The problem at this site on the SCP2 domain-containing protein from Motiliproteus was to satisfy two kinds of surface at once. One was a greasy helical patch of methionine, leucine and phenylalanine. The other was a neighbouring strand and its loops, with exposed backbone groups available for hydrogen bonding. Lysines bordered both, so a binder had to cover nonpolar surface while accommodating charge. The binder here was a nanobody (VHH), and residues are numbered sequentially along each chain rather than by an antibody scheme.

Target sequence: MSQIRALFENLESRFKPSASTDLTAVFQYQLKEGEHFHFDINNGQCTLGEGIHESPSVTMKMKFDTLKKLSNGELDGMKALMFGKLKVSGDMMLASRLPHLFPLKR

Starting nanobody: QVQLVESGGGLVQAGGSLRLSCAASGSIRGVFLMGWYRQAPGKQREVVATSIDSGITEYADSVKGRFTISRDNDKNTVDLQMNNLKPEDTADYYCRANIQDLSGRYDDYWGQGTQVTVSS

Predicted structure:
């Protein structure tokens, strides 16, 4: 299991179903290292998939190091976007929901 | 269908000034972010200055007090006034914009870059 896949499995385990009521969306991650993953969220359920989805709702592009920092709270998403470490395409409002869908664990 | 057009680069002596300009045109519903980034030979691209539609700005520490970003949301333009230029400011400068198209979706666009060379 790659470090990248392990991080996405950890993120999947942090999914908060109550934050996804009435949400149907695909959150696509494309890493510069060439690995790609997506979360298919359907009304309280989250499924991790490998690869590029046929029809993602929003796509986030970044290096794996950036993803690690975002996932552990070391880097703010808006800062990452403004510094060019994160590129977002598609439904920007969905991207803003990611901290609520996958909250930091304590 | 969206284009970023940059201007204002060139050769300047240390201590001098340049003003870079970037205009976004095409099928635009809104512009969330506009900013300037630079890449010197052998280095990674780094932020210089950015502005989001709420007016929040960020500057790299190395340019604070010397560079000023200004944005015109009605014209979808972003300018970078660069004063007291140093040889270390030599780089390719790129305009970036995160733009909402007519369908309401956002995407990132980058300019072709403009070279700034600061001679000592």
């Amino acid at each position: 299991m790659s470090q990248i896949r392990a991080l996405f499995e950890n993120l999947e385990s942090r999914f908060k179903p109550s934050a996804s009521t009435d949400l149907t969306a695909v959150f696509q991650y494309q890493l510069k290292e060439g690995e790609h993953f997506h979360f298919d969220i359907n009304n309280g359920q989250c499924t991790l998939g490998e690869g590029i989805h046929e029809s993602p709702s929003v796509t986030m592009k970044m290096k794996f190091d950036t993803l690690k920092k975002l996932s552990n709270g070391e880097l703010d998403g808006m800062k990452a976007l403004m510094f060019g470490k994160l590129k977002v395409s598609g439904d920007m409002m969905l991207a803003s929901r990611l901290p609520h869908l996958f909250p930091l664990k304590r | 269908q969206v284009q970023l057009v940059e201007s204002g680069g060139g050769l300047v002596q240390a201590g001098g000034s340049l003003r870079l300009s970037c205009a976004a045109s095409g099928s635009i519903r809104g512009v969330f972010l506009m900013g300037w980034y630079r890449q010197a030979p052998g280095k990674q691209r780094e932020v210089v200055a950015t502005s989001i539609d709420s007016g929040i700005t960020e500057y790299a520490d190395s340019v604070k007090g010397r560079f000023t970003i200004s944005r015109d949301n009605d014209k979808n333009t972003v300018d970078l006034q660069m004063n007291n230029l140093k040889p270390e400011d030599t780089a390719d400068y790129y305009c970036r914009a995160n733009i909402q198209d007519l369908s309401g979706r956002y995407d990132d666009y980058w300019g072709q870059g403009t070279q700034v060379t600061v001679s000592s």

The structures and binding effects described here, however plausible, were all computed rather than measured.

In the starting model, the binder's Phe32, Leu33, Tyr37, Val47, Thr50, Ile52 and Glu58 gathered around the helical patch, target Met78 to Phe83. CDR3 ran along the stretch from target Lys87 to Met92. Each design made one swap in the template, meaning the best design up to that point, and was compared with it.

Bottom line on Y106E: much poorer predicted binding. The binder's Tyr106, in CDR3, had made a backbone-to-backbone hydrogen bond with target Gly90 and rested against Met92. With glutamate there, the complex could not be modelled reliably. Glutamate keeps the same backbone groups, so the likely trouble was trading a ring that suited methionine for a charge that did not.

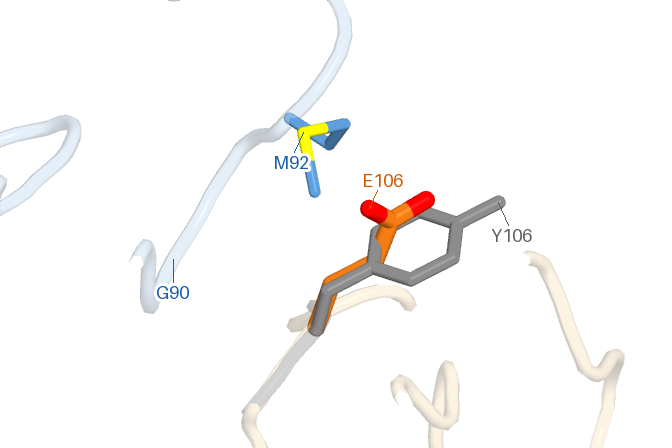
Y106E beside target Gly90 and Met92, with the old side chain in gray, the new one in orange and target residues in blue. Throughout, dashed lines are the polar contacts of just the one model drawn; a bond that most other predictions lack is treated as absent in the text.

Entry for R105S. Predicted outcome: essentially no change in affinity. Arg105, also in the binder's CDR3, had hydrogen-bonded to the backbone of target Ser57 and lain against Gly90. Serine lost that bond and only grazed Gly90. A small polar residue apparently sufficed in this setting, and the template kept its arginine.

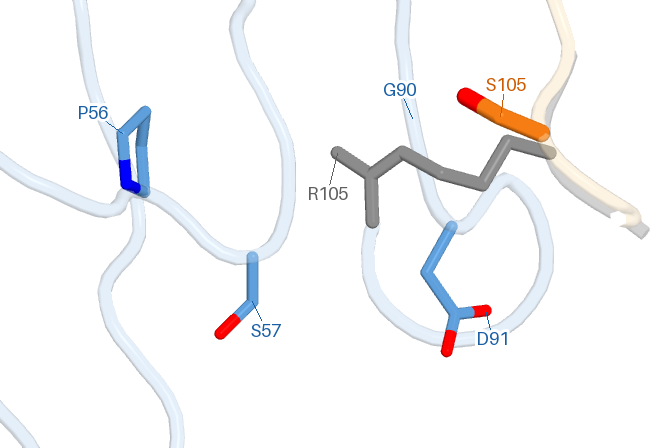
R105S with target Pro56, Ser57, Gly90 and Asp91.

L33R left the nanobody a far weaker binder, by prediction. Leu33, in CDR1, had nestled against target Leu81 and Met82, and the arginine design yielded no trustworthy placement on the target. A long, charged side chain was probably hard to accommodate against the middle of the greasy patch, where it would have to shed water.

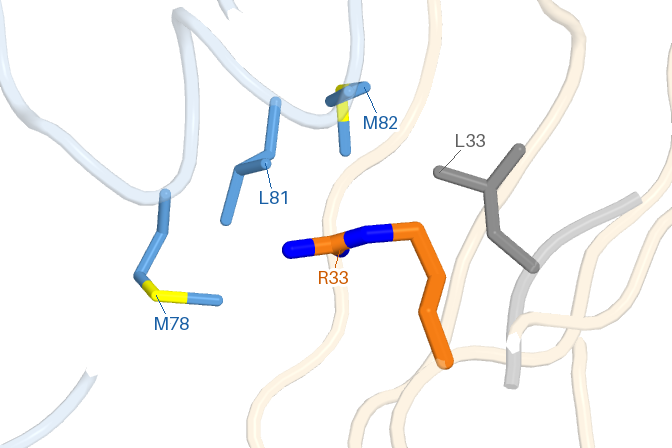
L33R with target Met78, Leu81 and Met82.

Quick pass on D108G: it seemed binding-neutral in the model. The binder's Asp108, late in CDR3, had leaned on target Lys87, whereas glycine made no lasting contact. Binder Arg96 moved against Lys87, and the hydrogen bond to the target's Met82 backbone passed from Tyr37 to Thr50. Phe32 and Arg96 both let go of target Leu81. The gains and losses may have cancelled, and the swap was not kept.

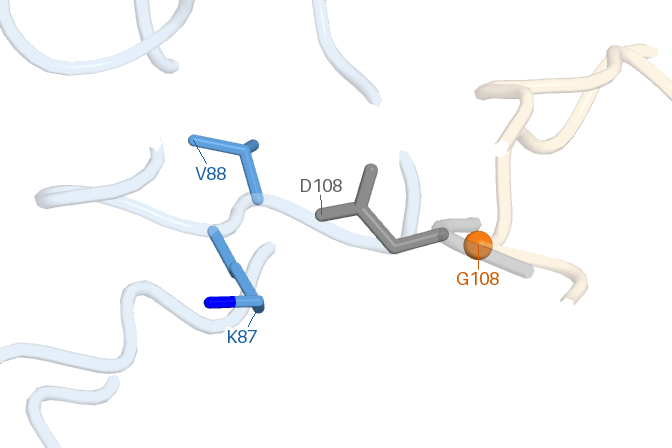
D108G with target Lys87 and Val88.

Note: D107A was expected to weaken the complex with the target. Asp107 of CDR3 had sat against target Ser89 on the strand, and alanine had no consistent contact there. The carboxylate may have suited this polar surface, or helped hold the loop's shape, in a way that a methyl group could not.

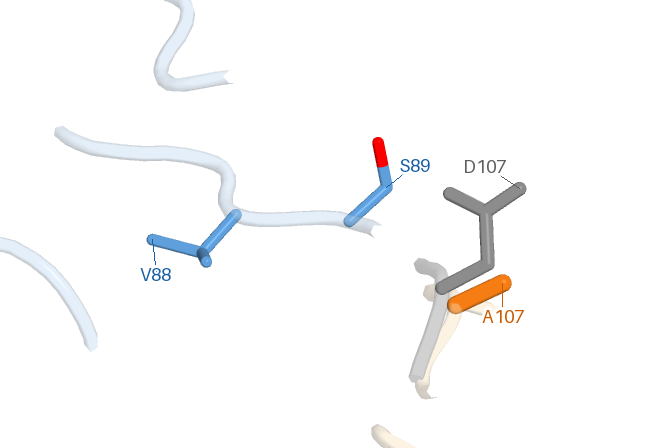
D107A with target Val88 and Ser89.

Bottom line on Y106P: far poorer computed binding. As with glutamate, no dependable model of the complex emerged once the binder's tyrosine was gone. Proline lacks both an aromatic ring to lay on target Met92 and a backbone NH, and its stiffness could have disrupted the pairing with Gly90. Both results suggested that the tyrosine anchored this end of the interface.

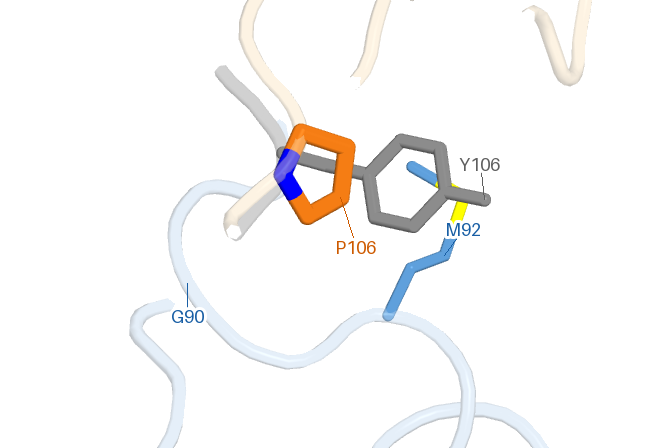
Y106P with target Gly90 and Met92.

Entry for I56R. Predicted outcome: a gain of affinity. Ile56, in CDR2, had only brushed target Met82, while arginine settled against it. Its long aliphatic stem could plausibly cover the methionine while leaving the charged tip in water. The gain came despite losing the salt bridge from binder Glu58 to target Lys79 and the hydrogen bond from binder Arg105 to Ser57. This design became the template.

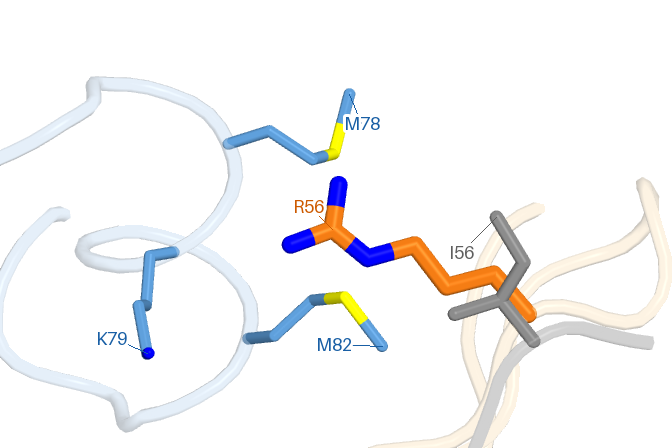
I56R with target Met78, Lys79 and Met82.

E58Q left the nanobody a weaker binder in the prediction. Glu58, in CDR2, lay against target Met82 and Phe83, and glutamine did the same. The salt bridge to Lys79 was already absent from the template, so the contacts did not explain the drop. Simply removing the charge from a side chain of this size brought no benefit.

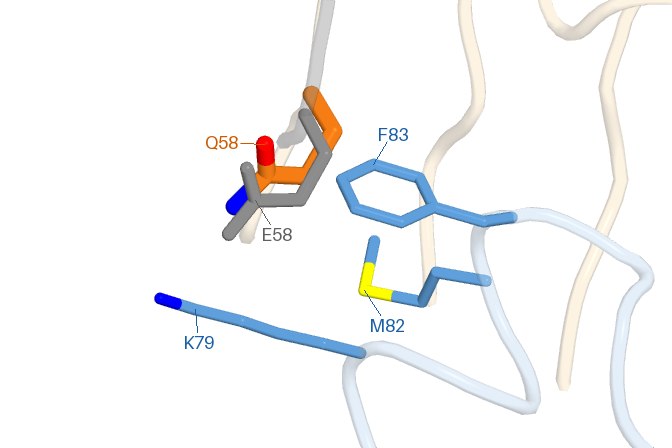
E58Q with target Lys79, Met82 and Phe83.

Quick pass on D107V: it seemed to hurt modelled binding badly. In this template the binder's Asp107 only skimmed target Val88 and Ser89. Valine held no stable contact, and binder Leu33 came away from target Leu81. Taken with alanine, this suggested that nonpolar residues suited the position poorly, with valine's branching perhaps also straining the loop.

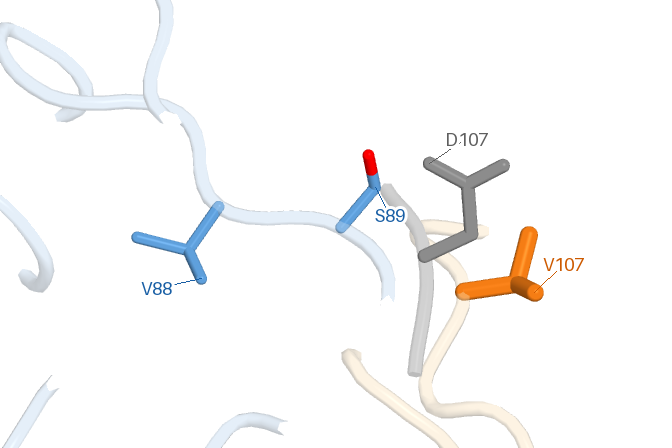
D107V with target Val88 and Ser89.

Note: F32Y was expected to leave the complex about as strong as before. Phe32, in CDR1, had covered target Met78 and Leu81, and tyrosine retained only Leu81. Meanwhile binder Ile52 picked up Met78, and Arg96 gained a hydrogen bond to the backbone of target Leu86. The added hydroxyl appeared tolerable with the ring still present, but the template kept phenylalanine.

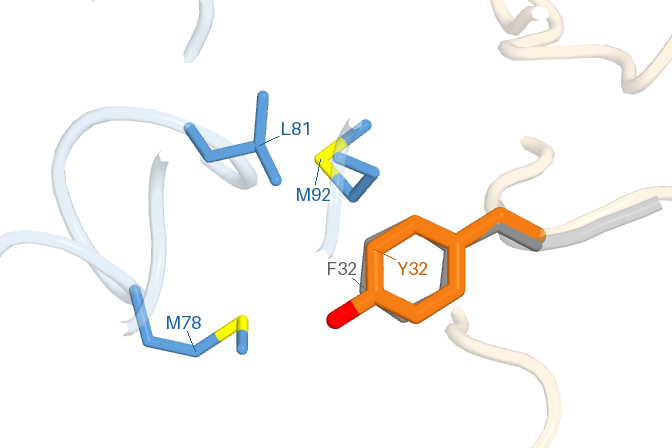
F32Y with target Met78, Leu81 and Met92.

Bottom line on R105A: poorer predicted binding. The binder's Arg105 was now only resting on target Gly90, and alanine rested there too, so no lost contact accounted for the result. Since serine had been tolerated, though in the earlier template, the position may have needed some polarity next to the target's loops.

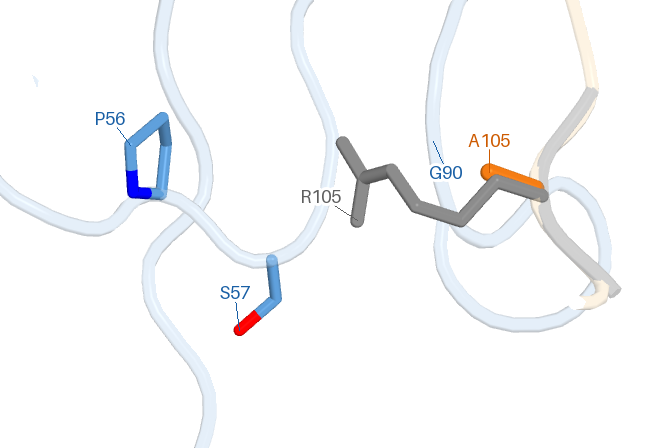
R105A with target Pro56, Ser57 and Gly90.

Entry for F32I. Predicted outcome: a loss of affinity. Isoleucine gave up the phenylalanine's hold on target Met78 and Leu81 and just grazed Met92. Binder Ile52 reached Met78 and Arg56 formed a salt bridge with target Asp76, but these evidently did not compensate. Set beside tyrosine, this implied that the pocket wanted an aromatic ring's reach and that hydrophobicity alone was not enough.

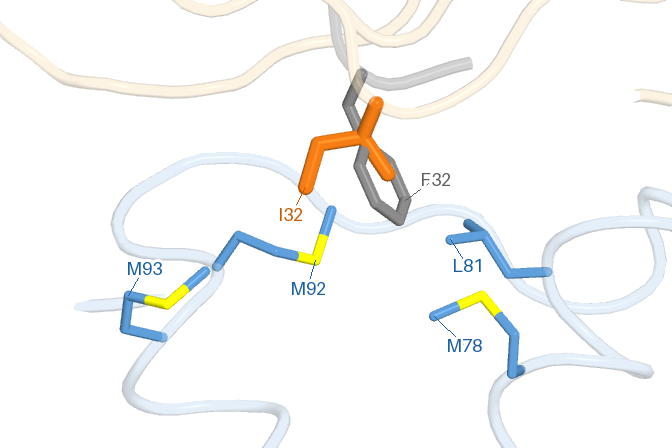
F32I with target Met78, Leu81, Met92 and Met93.

D108W left the nanobody an about equally good binder, as computed. Where aspartate had lightly touched target Lys87 and Val88, tryptophan pressed against Leu81 and Lys87 and hydrogen-bonded to the Val88 backbone. Binder Phe32 also reached target Met92. However, binder Tyr37 and Arg96 lost their hydrogen bonds to the backbone of Met82 and Leu81 respectively, and Arg96 crowded against the like-charged Lys87. These costs may have offset the added surface, and the swap was set aside.

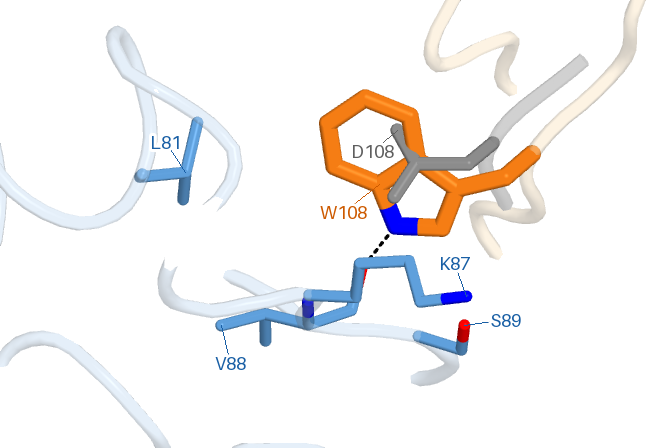
D108W with target Leu81, Lys87, Val88 and Ser89.

Quick pass on S51Y: it looked neutral for predicted binding. Ser51, in CDR2, made only glancing contact with target Met82, and the much larger tyrosine did no more. The side chain probably pointed away from the interface, where extra bulk had little to offer. The template stayed as it was.

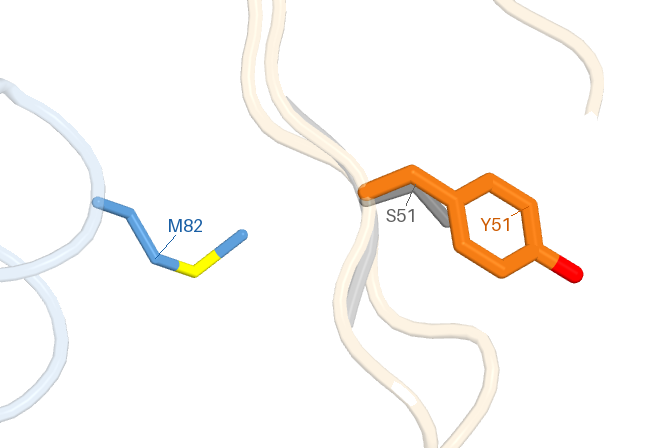
S51Y with target Met82.

Note: E58A was expected to strengthen the complex with the target. Alanine kept the glutamate's contacts with target Met82 and Phe83. Elsewhere, binder Arg105 gained hydrogen bonds to the backbone of target Pro56 and Ser57, while Leu33 left Leu81 and Met82 and Tyr37 lost its bond to Met82. Because glutamine had done worse, charge removal alone was an unlikely explanation, and a small nonpolar residue probably sat more comfortably on the greasy patch. The swap joined I56R in the template.

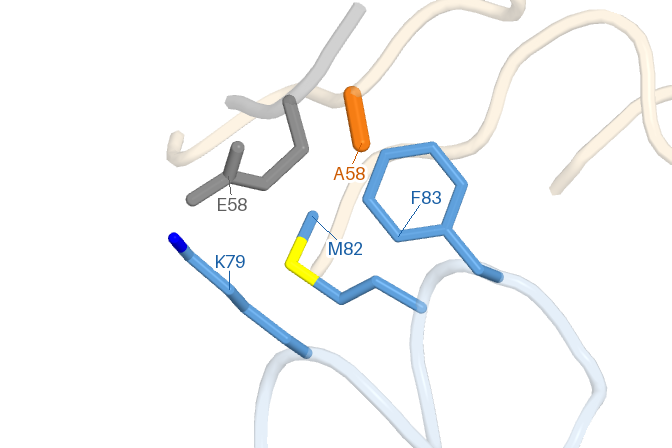
E58A with target Lys79, Met82 and Phe83.

Bottom line on D107E: predicted binding was essentially unaffected. The binder's aspartate had just touched target Ser89, and glutamate lightly touched Ser89 and Gly90. Unlike alanine and valine, it kept the carboxylate, which suggested that charge or polarity mattered here more than close contact. Aspartate was retained.

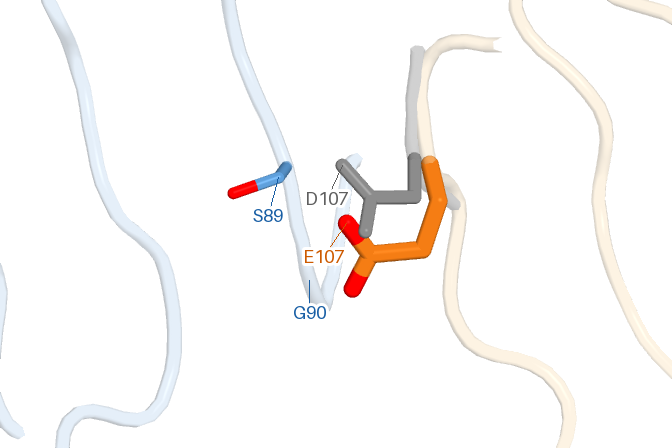
D107E with target Ser89 and Gly90.

Entry for R105D. Predicted outcome: a large loss of affinity. Aspartate stayed on target Gly90 but could not replace the arginine's hydrogen bonds to the backbone of Pro56 and Ser57. Binder Phe32 also lost target Leu81, and Asn98 lost its bond to the Val88 backbone. A carboxylate facing backbone carbonyls, with target Asp91 nearby, may have been repelled enough to unsettle the wider interface.

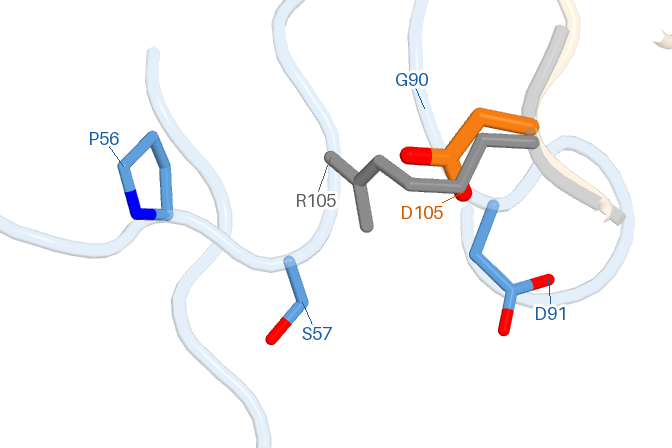
R105D with target Pro56, Ser57, Gly90 and Asp91.

R105Q left the nanobody a weaker binder, according to the model. Glutamine also kept target Gly90 while losing the bonds to Pro56 and Ser57. Binder Tyr37 gained contact with target Gly84, and Phe32 slipped off Leu81. Polarity alone was therefore not enough, and arginine's reach and charge probably counted in this template. Why serine had been tolerated earlier remained unclear.

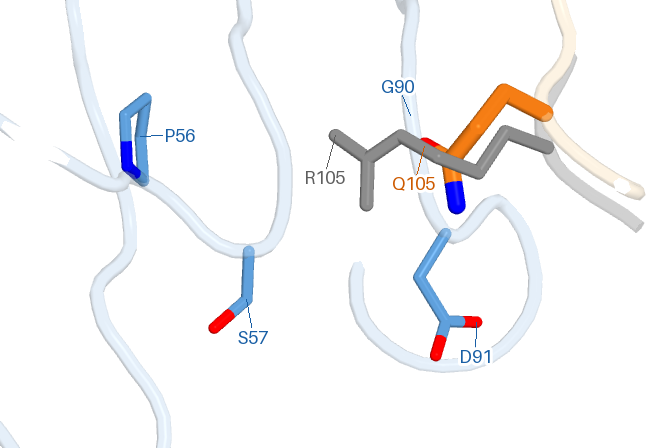
R105Q with target Pro56, Ser57, Gly90 and Asp91.

Quick pass on R96Q: it seemed to help predicted binding. Arg96, at the base of CDR3, had been lying against target Lys87, putting positive charges side by side. Glutamine made only faint contact with the lysine, and the binder's framework Tyr37 gained a hydrogen bond to it. The swap plausibly relieved repulsion and freed the lysine for a better partner, and it was carried forward.

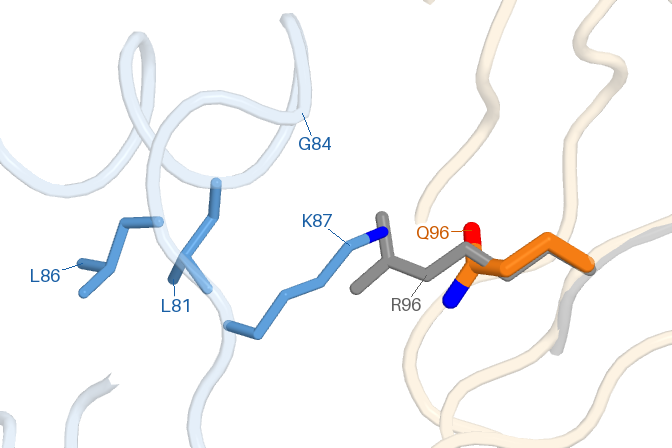
R96Q with target Leu81, Gly84, Leu86 and Lys87.

The best design overall combined I56R, E58A and R96Q. It was predicted to bind far better than the starting nanobody, and its interface was modelled with confidence.

Final nanobody: QVQLVESGGGLVQAGGSLRLSCAASGSIRGVFLMGWYRQAPGKQREVVATSIDSGRTAYADSVKGRFTISRDNDKNTVDLQMNNLKPEDTADYYCQANIQDLSGRYDDYWGQGTQVTVSS

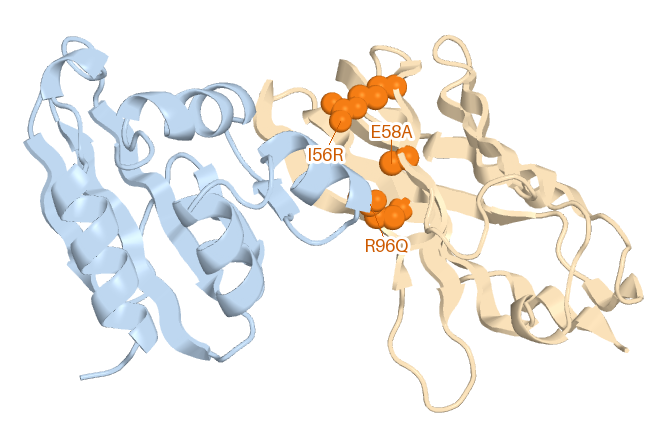
The whole final complex, with the target in pale blue, the binder in pale orange and the side chains that differ from the start as orange spheres.

On the helical patch, the predictions favored a close, largely nonpolar cover. Target Met78 and Leu81 suited an aromatic ring at binder position 32. Target Met82 and Phe83 were enclosed by binder Val47, Thr50 and Ile52, with a long side chain at 56 and a small nonpolar one at 58, while Thr50 also hydrogen-bonded to the Met82 backbone.

Along the strand and loops, the predictions favored hydrogen bonds to the target's backbone: binder Asn98 to Val88, Tyr106 to Gly90, and Arg105 to Pro56 and Ser57. They also favored the tyrosine ring on target Met92, an acidic residue at binder position 107, and neutral glutamine at 96, which left target Lys87 to pair with binder Tyr37. Binder positions 51 and 108 tolerated large changes in size without a net gain.

The choices to avoid, by the same predictions, were arginine at binder position 33, glutamate or proline at 106, alanine or valine at 107, isoleucine at 32 and glutamine at 58. At 105, alanine, glutamine and especially aspartate were disfavored, and positive charge pressed against target Lys87 appeared best removed.